User: The target is a protein translocase subunit from Fungi incertae sedis, and the binder is an antibody Fv.
Target sequence: MDTFLKECREFIIPEIMDAVLHTDSETLHEWCSEATYNVLTAGFQDQVAQGLVSDCKILELRNLDLVSAKVLENDIPVLIISFNTQEITVFRNRLTREVVYGKEDAIEEVTYACVMTITPENLSNPLTRGVRVMDMAKHNSRAYI
Starting design, heavy and light variable domains: VH: QVQLVQSGAEVKKPGASVKVSCKASGYEFKVYLIHWVRQAPGQGLEYMGWIYPLNGDTNYAQKFQGRVTMTRDTSISTVYMEVRRLRSDDTAVYYCATSFLHLDVWGQGTLVTVSS VL: DIVMTQSPSSLSASVGDRVTITCRASQNVNNELHWYQHEPGKAPKLLIYAAKLLQGGVTSRFSGSGSGTDFTLTISTLQPEDFATYYCLQSFGSTGTFGGGTKVDIK
Structures and effects alike are computed by a model here, so they are likely but untested. Residues are counted in order along each chain. The first replacement is light N31W. What does the old residue touch, and what happens?

Expert: Light Asn31, in CDR-L1, packs against the target's Ala42 and Gly43. Replacing it with Trp is predicted to strengthen binding, so this design becomes the current lead. Trp31 keeps both contacts and adds the target's Gln47. The likely reason is size: a large aromatic side chain can cover more of this surface than a small polar one. Light Lys52 also gains a hydrogen bond to the backbone of the target's Ala42, while heavy Tyr32 loses its packing on Ala137.

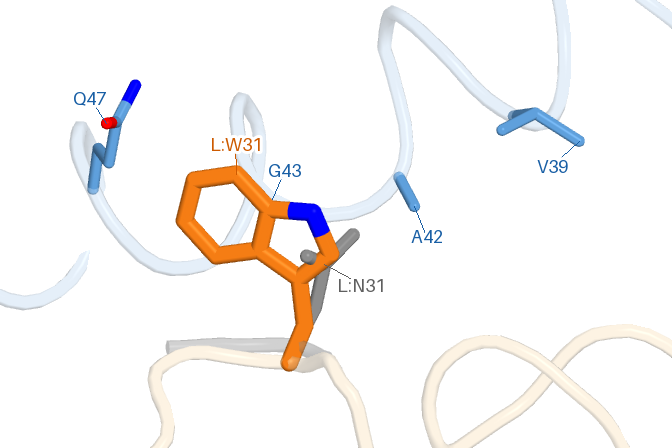
Light N31W, with the old side chain in gray, the new one in orange and the target's Val39, Ala42, Gly43 and Gln47 in blue. Each close-up shows one of several predicted models, with close polar atoms joined by dashes; some don't hold up in repeat predictions, and the text doesn't count them.

User: Next come heavy L33E and light L53I together. What are those two residues doing beforehand?

Expert: Heavy Leu33, in CDR-H1, rests on the target's His139. Light Leu53, in CDR-L2, packs on the target's Asn38 and Val39. The pair is predicted to bind better than the current lead and replaces it. Heavy Glu33 still packs on His139 and now hydrogen-bonds to it as well, something Leu's side chain cannot do; that probably helps. Light Ile53 keeps only Asn38. The whole pose shifts, though, and neither replacement is tested alone, so the gain can't be assigned to one of them.

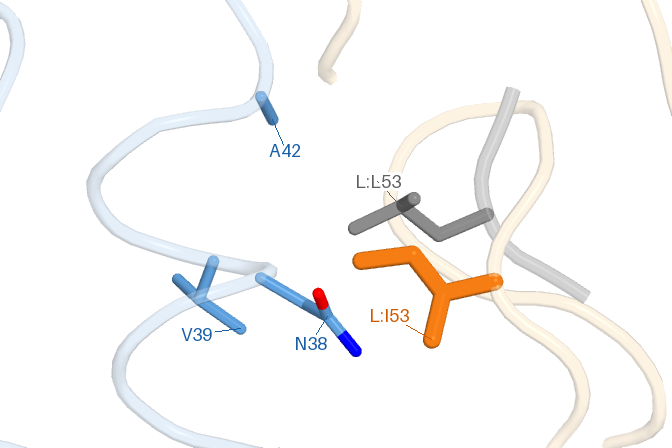
Light L53I, shown with the target's Asn38, Val39 and Ala42.

User: Now heavy Y52W/L54T with light S94T. Where do the old residues sit?

Expert: Heavy Tyr52, in CDR-H2, packs on the target's Thr111 and His139. Heavy Leu54, in the same loop, and light Ser94, in CDR-L3, have no lasting contact with the target. This design scores far below the current lead, which stays in place. The model can't place the altered binder with any confidence, so there are no new contacts to read. Trp is bulkier than Tyr and may not fit at position 52, but with three replacements made at once that is only a suspicion.

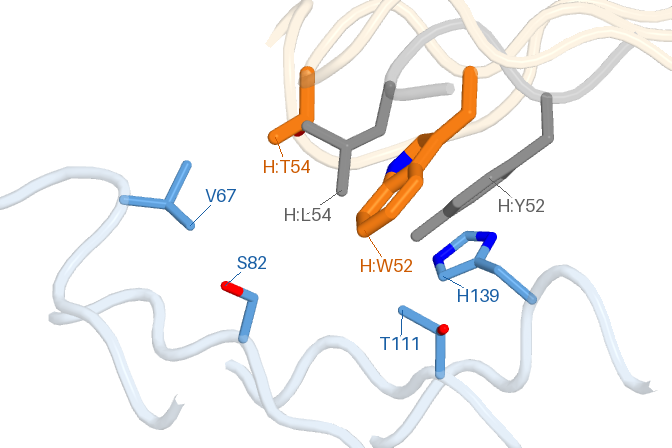
Heavy Y52W/L54T, shown with the target's Val67, Ser82, Thr111 and His139.

User: What about position 52 alone, as heavy Y52K?

Expert: The same Tyr52 is at stake, with its packing on the target's Thr111 and His139. Lys here is computed to be strongly unfavorable, and the current lead is kept. Once more the model finds no placement it trusts. This time a single replacement is responsible. Lys swaps an aromatic ring for a flexible, charged chain, which is probably a poor substitute for packing on Thr111 and His139.

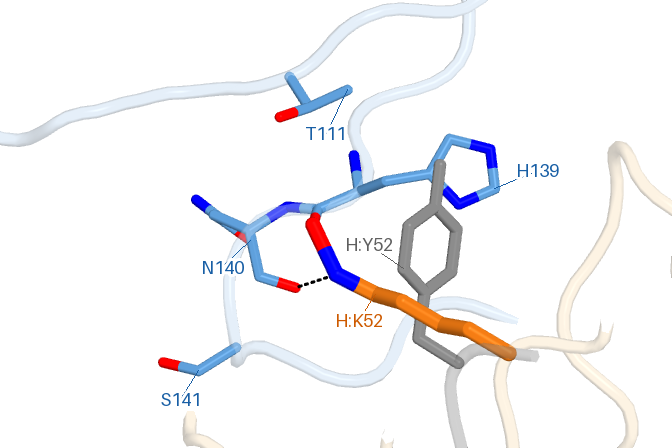
Heavy Y52K, shown with the target's Thr111, His139, Asn140 and Ser141.

User: Then heavy Y27T/D57E/L101F. Do all three old residues matter at the interface?

Expert: Mostly the last one. Heavy Tyr27 only grazes the target's Lys70, and heavy Asp57 only grazes His139. Heavy Leu101, in CDR-H3, packs on the target's Val115 and Met134, and its backbone hydrogen-bonds to Asp135. The triple replacement is predicted to weaken binding, so it is dropped. Glu57 does gain a hydrogen bond to His139, and Thr27 is as marginal as Tyr27 was. Phe101 keeps the backbone bond to Asp135 but packs on Val39 and Met136 instead. The larger ring may be displacing a good fit in CDR-H3, though the design doesn't separate the three effects.

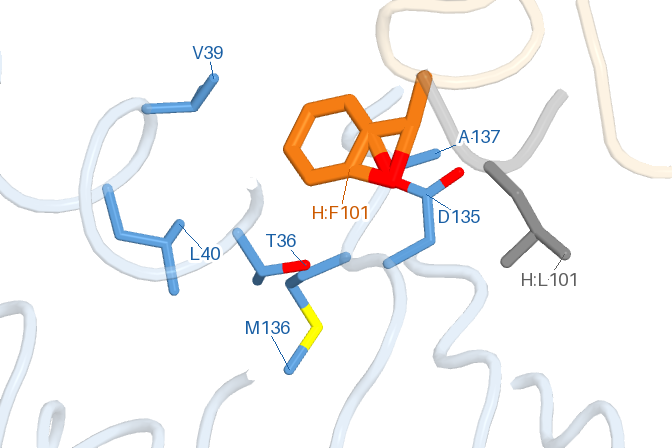
Heavy L101F, with the old binder laid onto the new pose, shown with the target's Thr36, Val39, Leu40, Asp135, Met136 and Ala137.

User: Light Y49T is next. Is Tyr49 a contact residue?

Expert: Yes. It is a light-chain framework residue that packs on the target's Val39. Replacing it with Thr is predicted to be helpful, and the design becomes the current lead. Oddly, Thr49 has no lasting contact with the target at all. The contacts therefore don't explain the gain; they show only that Tyr's packing on Val39 is dispensable.

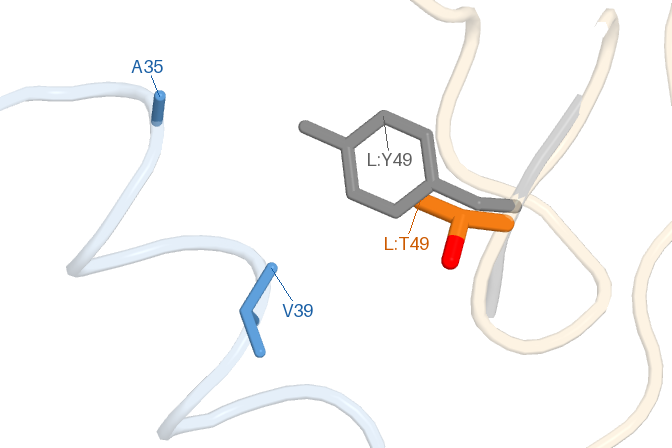
Light Y49T, shown with the target's Ala35 and Val39.

User: How about heavy Y27F/E33T/Y52R?

Expert: Tyr27 now has no steady contact with the target. Glu33 hydrogen-bonds to the target's His139, and Tyr52 packs on Thr111 and His139. The combination is predicted to bind far worse, and the current lead stands. No trustworthy pose emerges. Arg, like Lys, puts a charged chain where an aromatic ring was, which may be the main harm, but the loss of Glu33 could contribute too.

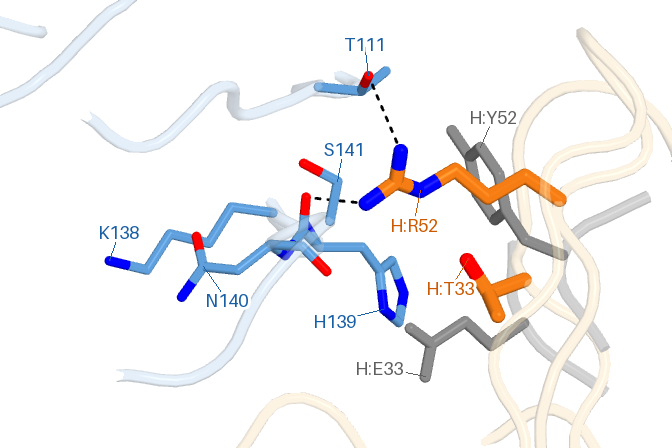
Heavy E33T/Y52R, shown with the target's Thr111, Lys138, His139, Asn140 and Ser141.

User: And heavy E28I/V31F/Y52L, which makes all three positions hydrophobic?

Expert: Glu28, in CDR-H1, packs on the target's Val67, Ser68 and Ile80. Val31 packs on Val67 and Ala113, and Tyr52 holds its usual place on Thr111 and His139. This design also falls far below the current lead and is discarded, with the model unsure how the binder sits. Leu52 is greasy but lacks an aromatic ring, which could be the problem. Ile28 gives up a negative charge and Phe31 adds bulk, so the blame can't be divided.

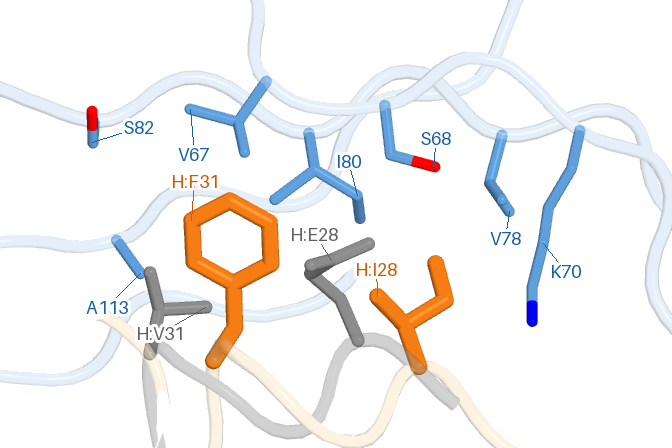
Heavy E28I/V31F, shown with the target's Val67, Ser68, Lys70, Val78, Ile80, Ser82 and Ala113.

User: Suppose position 28 keeps its charge, with heavy E28D alone?

Expert: Glu28 starts from the same packing on the target's Val67, Ser68 and Ile80. The replacement is predicted to be harmless: it scores level with the current lead, which is kept unchanged. Asp28 still packs on Ser68 and Ile80 but no longer on Val67, as might be expected from a shorter side chain with the same charge.

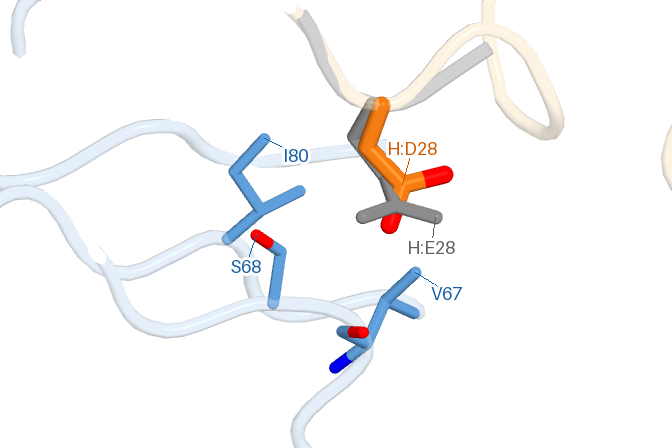
Heavy E28D, shown with the target's Val67, Ser68 and Ile80.

User: Heavy N55D is another small change. Does Asn55 touch anything?

Expert: Not steadily; it lies in CDR-H2 without a lasting target contact. Even so, Asp55 is computed to be unfavorable, and the current lead remains. Asp55 makes no steady contact either. The differences appear in CDR-H3, where heavy Leu101 loses its packing on the target's Val115 and its backbone hydrogen bond to Asp135, and the side chain of heavy His102 loses its hydrogen bond to the backbone of Met134. The replacement adds a negative charge, but the contacts don't show how that would disturb CDR-H3.

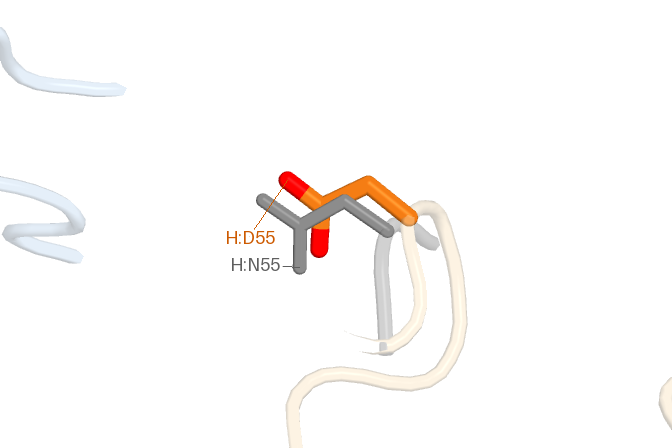
Heavy N55D, where no target residue is close enough to be drawn.

User: Next, heavy V31L/Y52F with light I53L. What is there to lose?

Expert: Val31 packs on the target's Val67 and Ala113, Tyr52 on Thr111 and His139, and light Ile53 on Asn38. The trio is predicted to strengthen binding and becomes the current lead. Leu31 adds Ser82 to its contacts, Phe52 keeps both of Tyr52's, and light Leu53, the starting residue restored, regains Val39. Elsewhere, heavy Tyr32 gains packing on Ala113 but loses its hydrogen bond to Asp135, and heavy Phe100 now packs on Ile80. Extra hydrophobic contact is a plausible reason, but no single replacement can claim the gain.

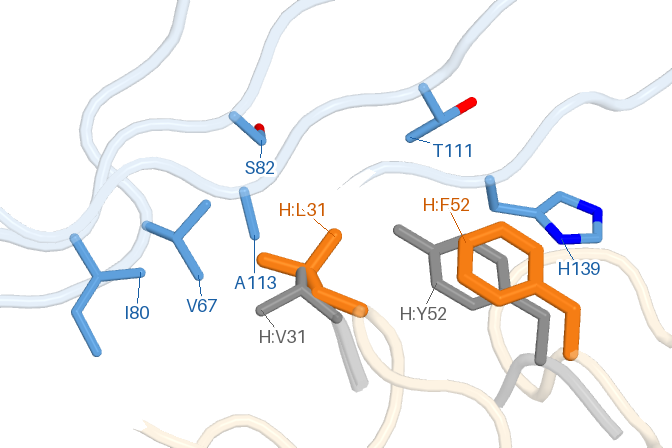
Heavy V31L/Y52F, shown with the target's Val67, Ile80, Ser82, Thr111, Ala113 and His139.

User: Now heavy Y32D, by itself. What does Tyr32 contribute?

Expert: It sits in CDR-H1 and packs on the target's Ala113 and Ala137. Asp is predicted to be very harmful here, so the current lead holds. The model no longer offers a pose it is sure of. A small, charged side chain probably can't replace a large aromatic one against two alanines.

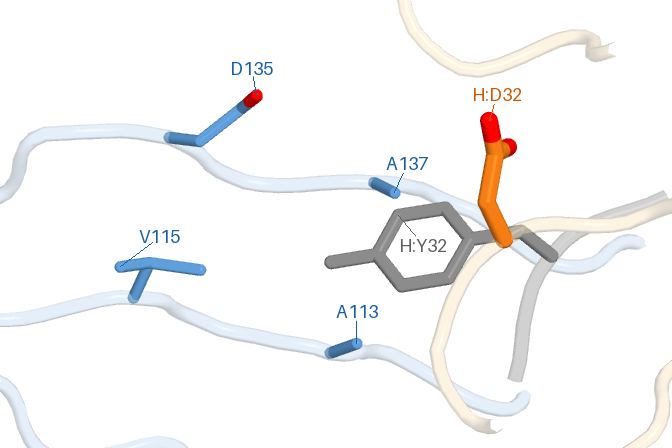
Heavy Y32D, shown with the target's Ala113, Val115, Asp135 and Ala137.

User: Does heavy E28D behave differently on this newer lead?

Expert: Here Glu28 packs on the target's Val67, Ser68 and Ile80 and hydrogen-bonds to Ser68. The outcome is again a tie, and Glu28 stays in the current lead. Asp28 keeps the hydrogen bond and the packing on Ile80 and forms a salt bridge with Lys70, but gives up Val67. Heavy Asp57 also picks up a hydrogen bond to Ser141. Gains and losses seem to offset each other, with the negative charge preserved.

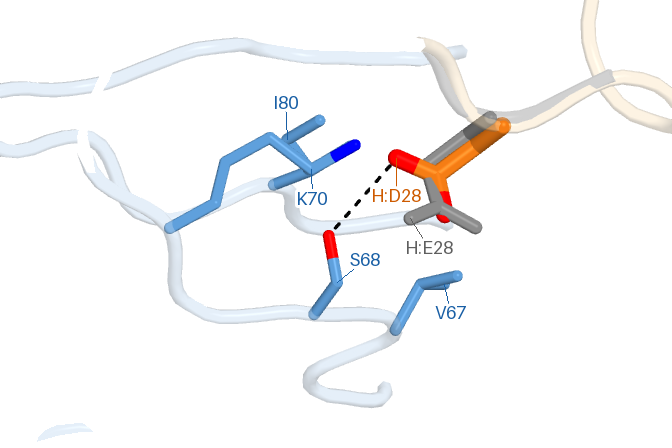
Heavy E28D on the newer lead, shown with the target's Val67, Ser68, Lys70 and Ile80.

User: Then heavy L31W/D57L/L101V. What do those residues hold?

Expert: Leu31 packs on the target's Val67, Ser82 and Ala113. Asp57 lies at the margin, near His139 and Ser141. Leu101 packs on Val115 and Met134, with its backbone hydrogen-bonded to Asp135. The design is predicted to bind far worse than the current lead and is not carried forward. No reliable placement is found. Trp31 may be too bulky and Val101 too short, but the three replacements are not tested apart.

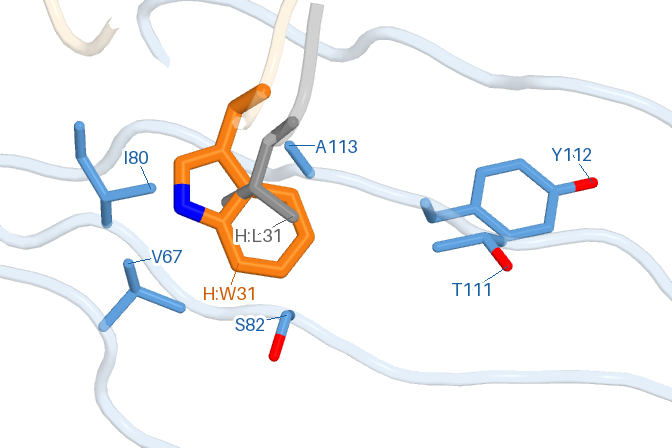
Heavy L31W, shown with the target's Val67, Ile80, Ser82, Thr111, Tyr112 and Ala113.

User: Which design is best overall, and what does this target want from a binder?

Expert: The best is the lead set by heavy V31L/Y52F with light I53L. It differs from the start by heavy V31L/L33E/Y52F and light N31W/Y49T, and is predicted to bind far better.
Final design, heavy and light variable domains: VH: QVQLVQSGAEVKKPGASVKVSCKASGYEFKLYEIHWVRQAPGQGLEYMGWIFPLNGDTNYAQKFQGRVTMTRDTSISTVYMEVRRLRSDDTAVYYCATSFLHLDVWGQGTLVTVSS VL: DIVMTQSPSSLSASVGDRVTITCRASQNVNWELHWYQHEPGKAPKLLITAAKLLQGGVTSRFSGSGSGTDFTLTISTLQPEDFATYYCLQSFGSTGTFGGGTKVDIK

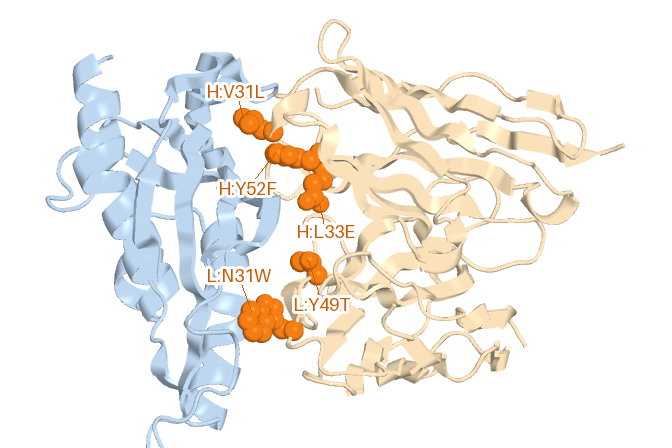
The whole final complex, with the target in pale blue, the binder in pale orange and the side chains that differ from the start as orange spheres.

The predictions favor an aromatic ring at heavy 52, against the target's Thr111 and His139. Tyr and Phe both serve; Lys alone fails badly, and Arg, Leu and Trp appear only in failed combinations. Heavy 32 favors Tyr over Asp, beside Ala113 and Ala137. Heavy 31 suits a mid-sized hydrophobic residue, Val or Leu, near Val67 and Ala113; Phe and Trp are doubtful, though never tested alone.

At heavy 28, near Ser68 and Lys70, Glu and Asp are interchangeable. Glu at heavy 33 can hydrogen-bond to His139, but its benefit isn't isolated. In CDR-H3, Leu101 is best left alone, since designs with Phe or Val there do worse, always alongside other changes. His102 is never varied, yet in the final model its side chain hydrogen-bonds to Thr36 and to the backbone of Met134, so keeping it is prudent. Asn55 should also stay: Asp does worse there despite touching nothing.

On the light chain, Trp31 is favored over Asn for covering Ala42 and Gly43, and Thr49 over Tyr for reasons the contacts don't reveal. Leu or Ile at position 53 can pack near Asn38, with no clear verdict between them. Above all, the predictions advise against putting charge in place of the aromatic residues at heavy 32 and 52.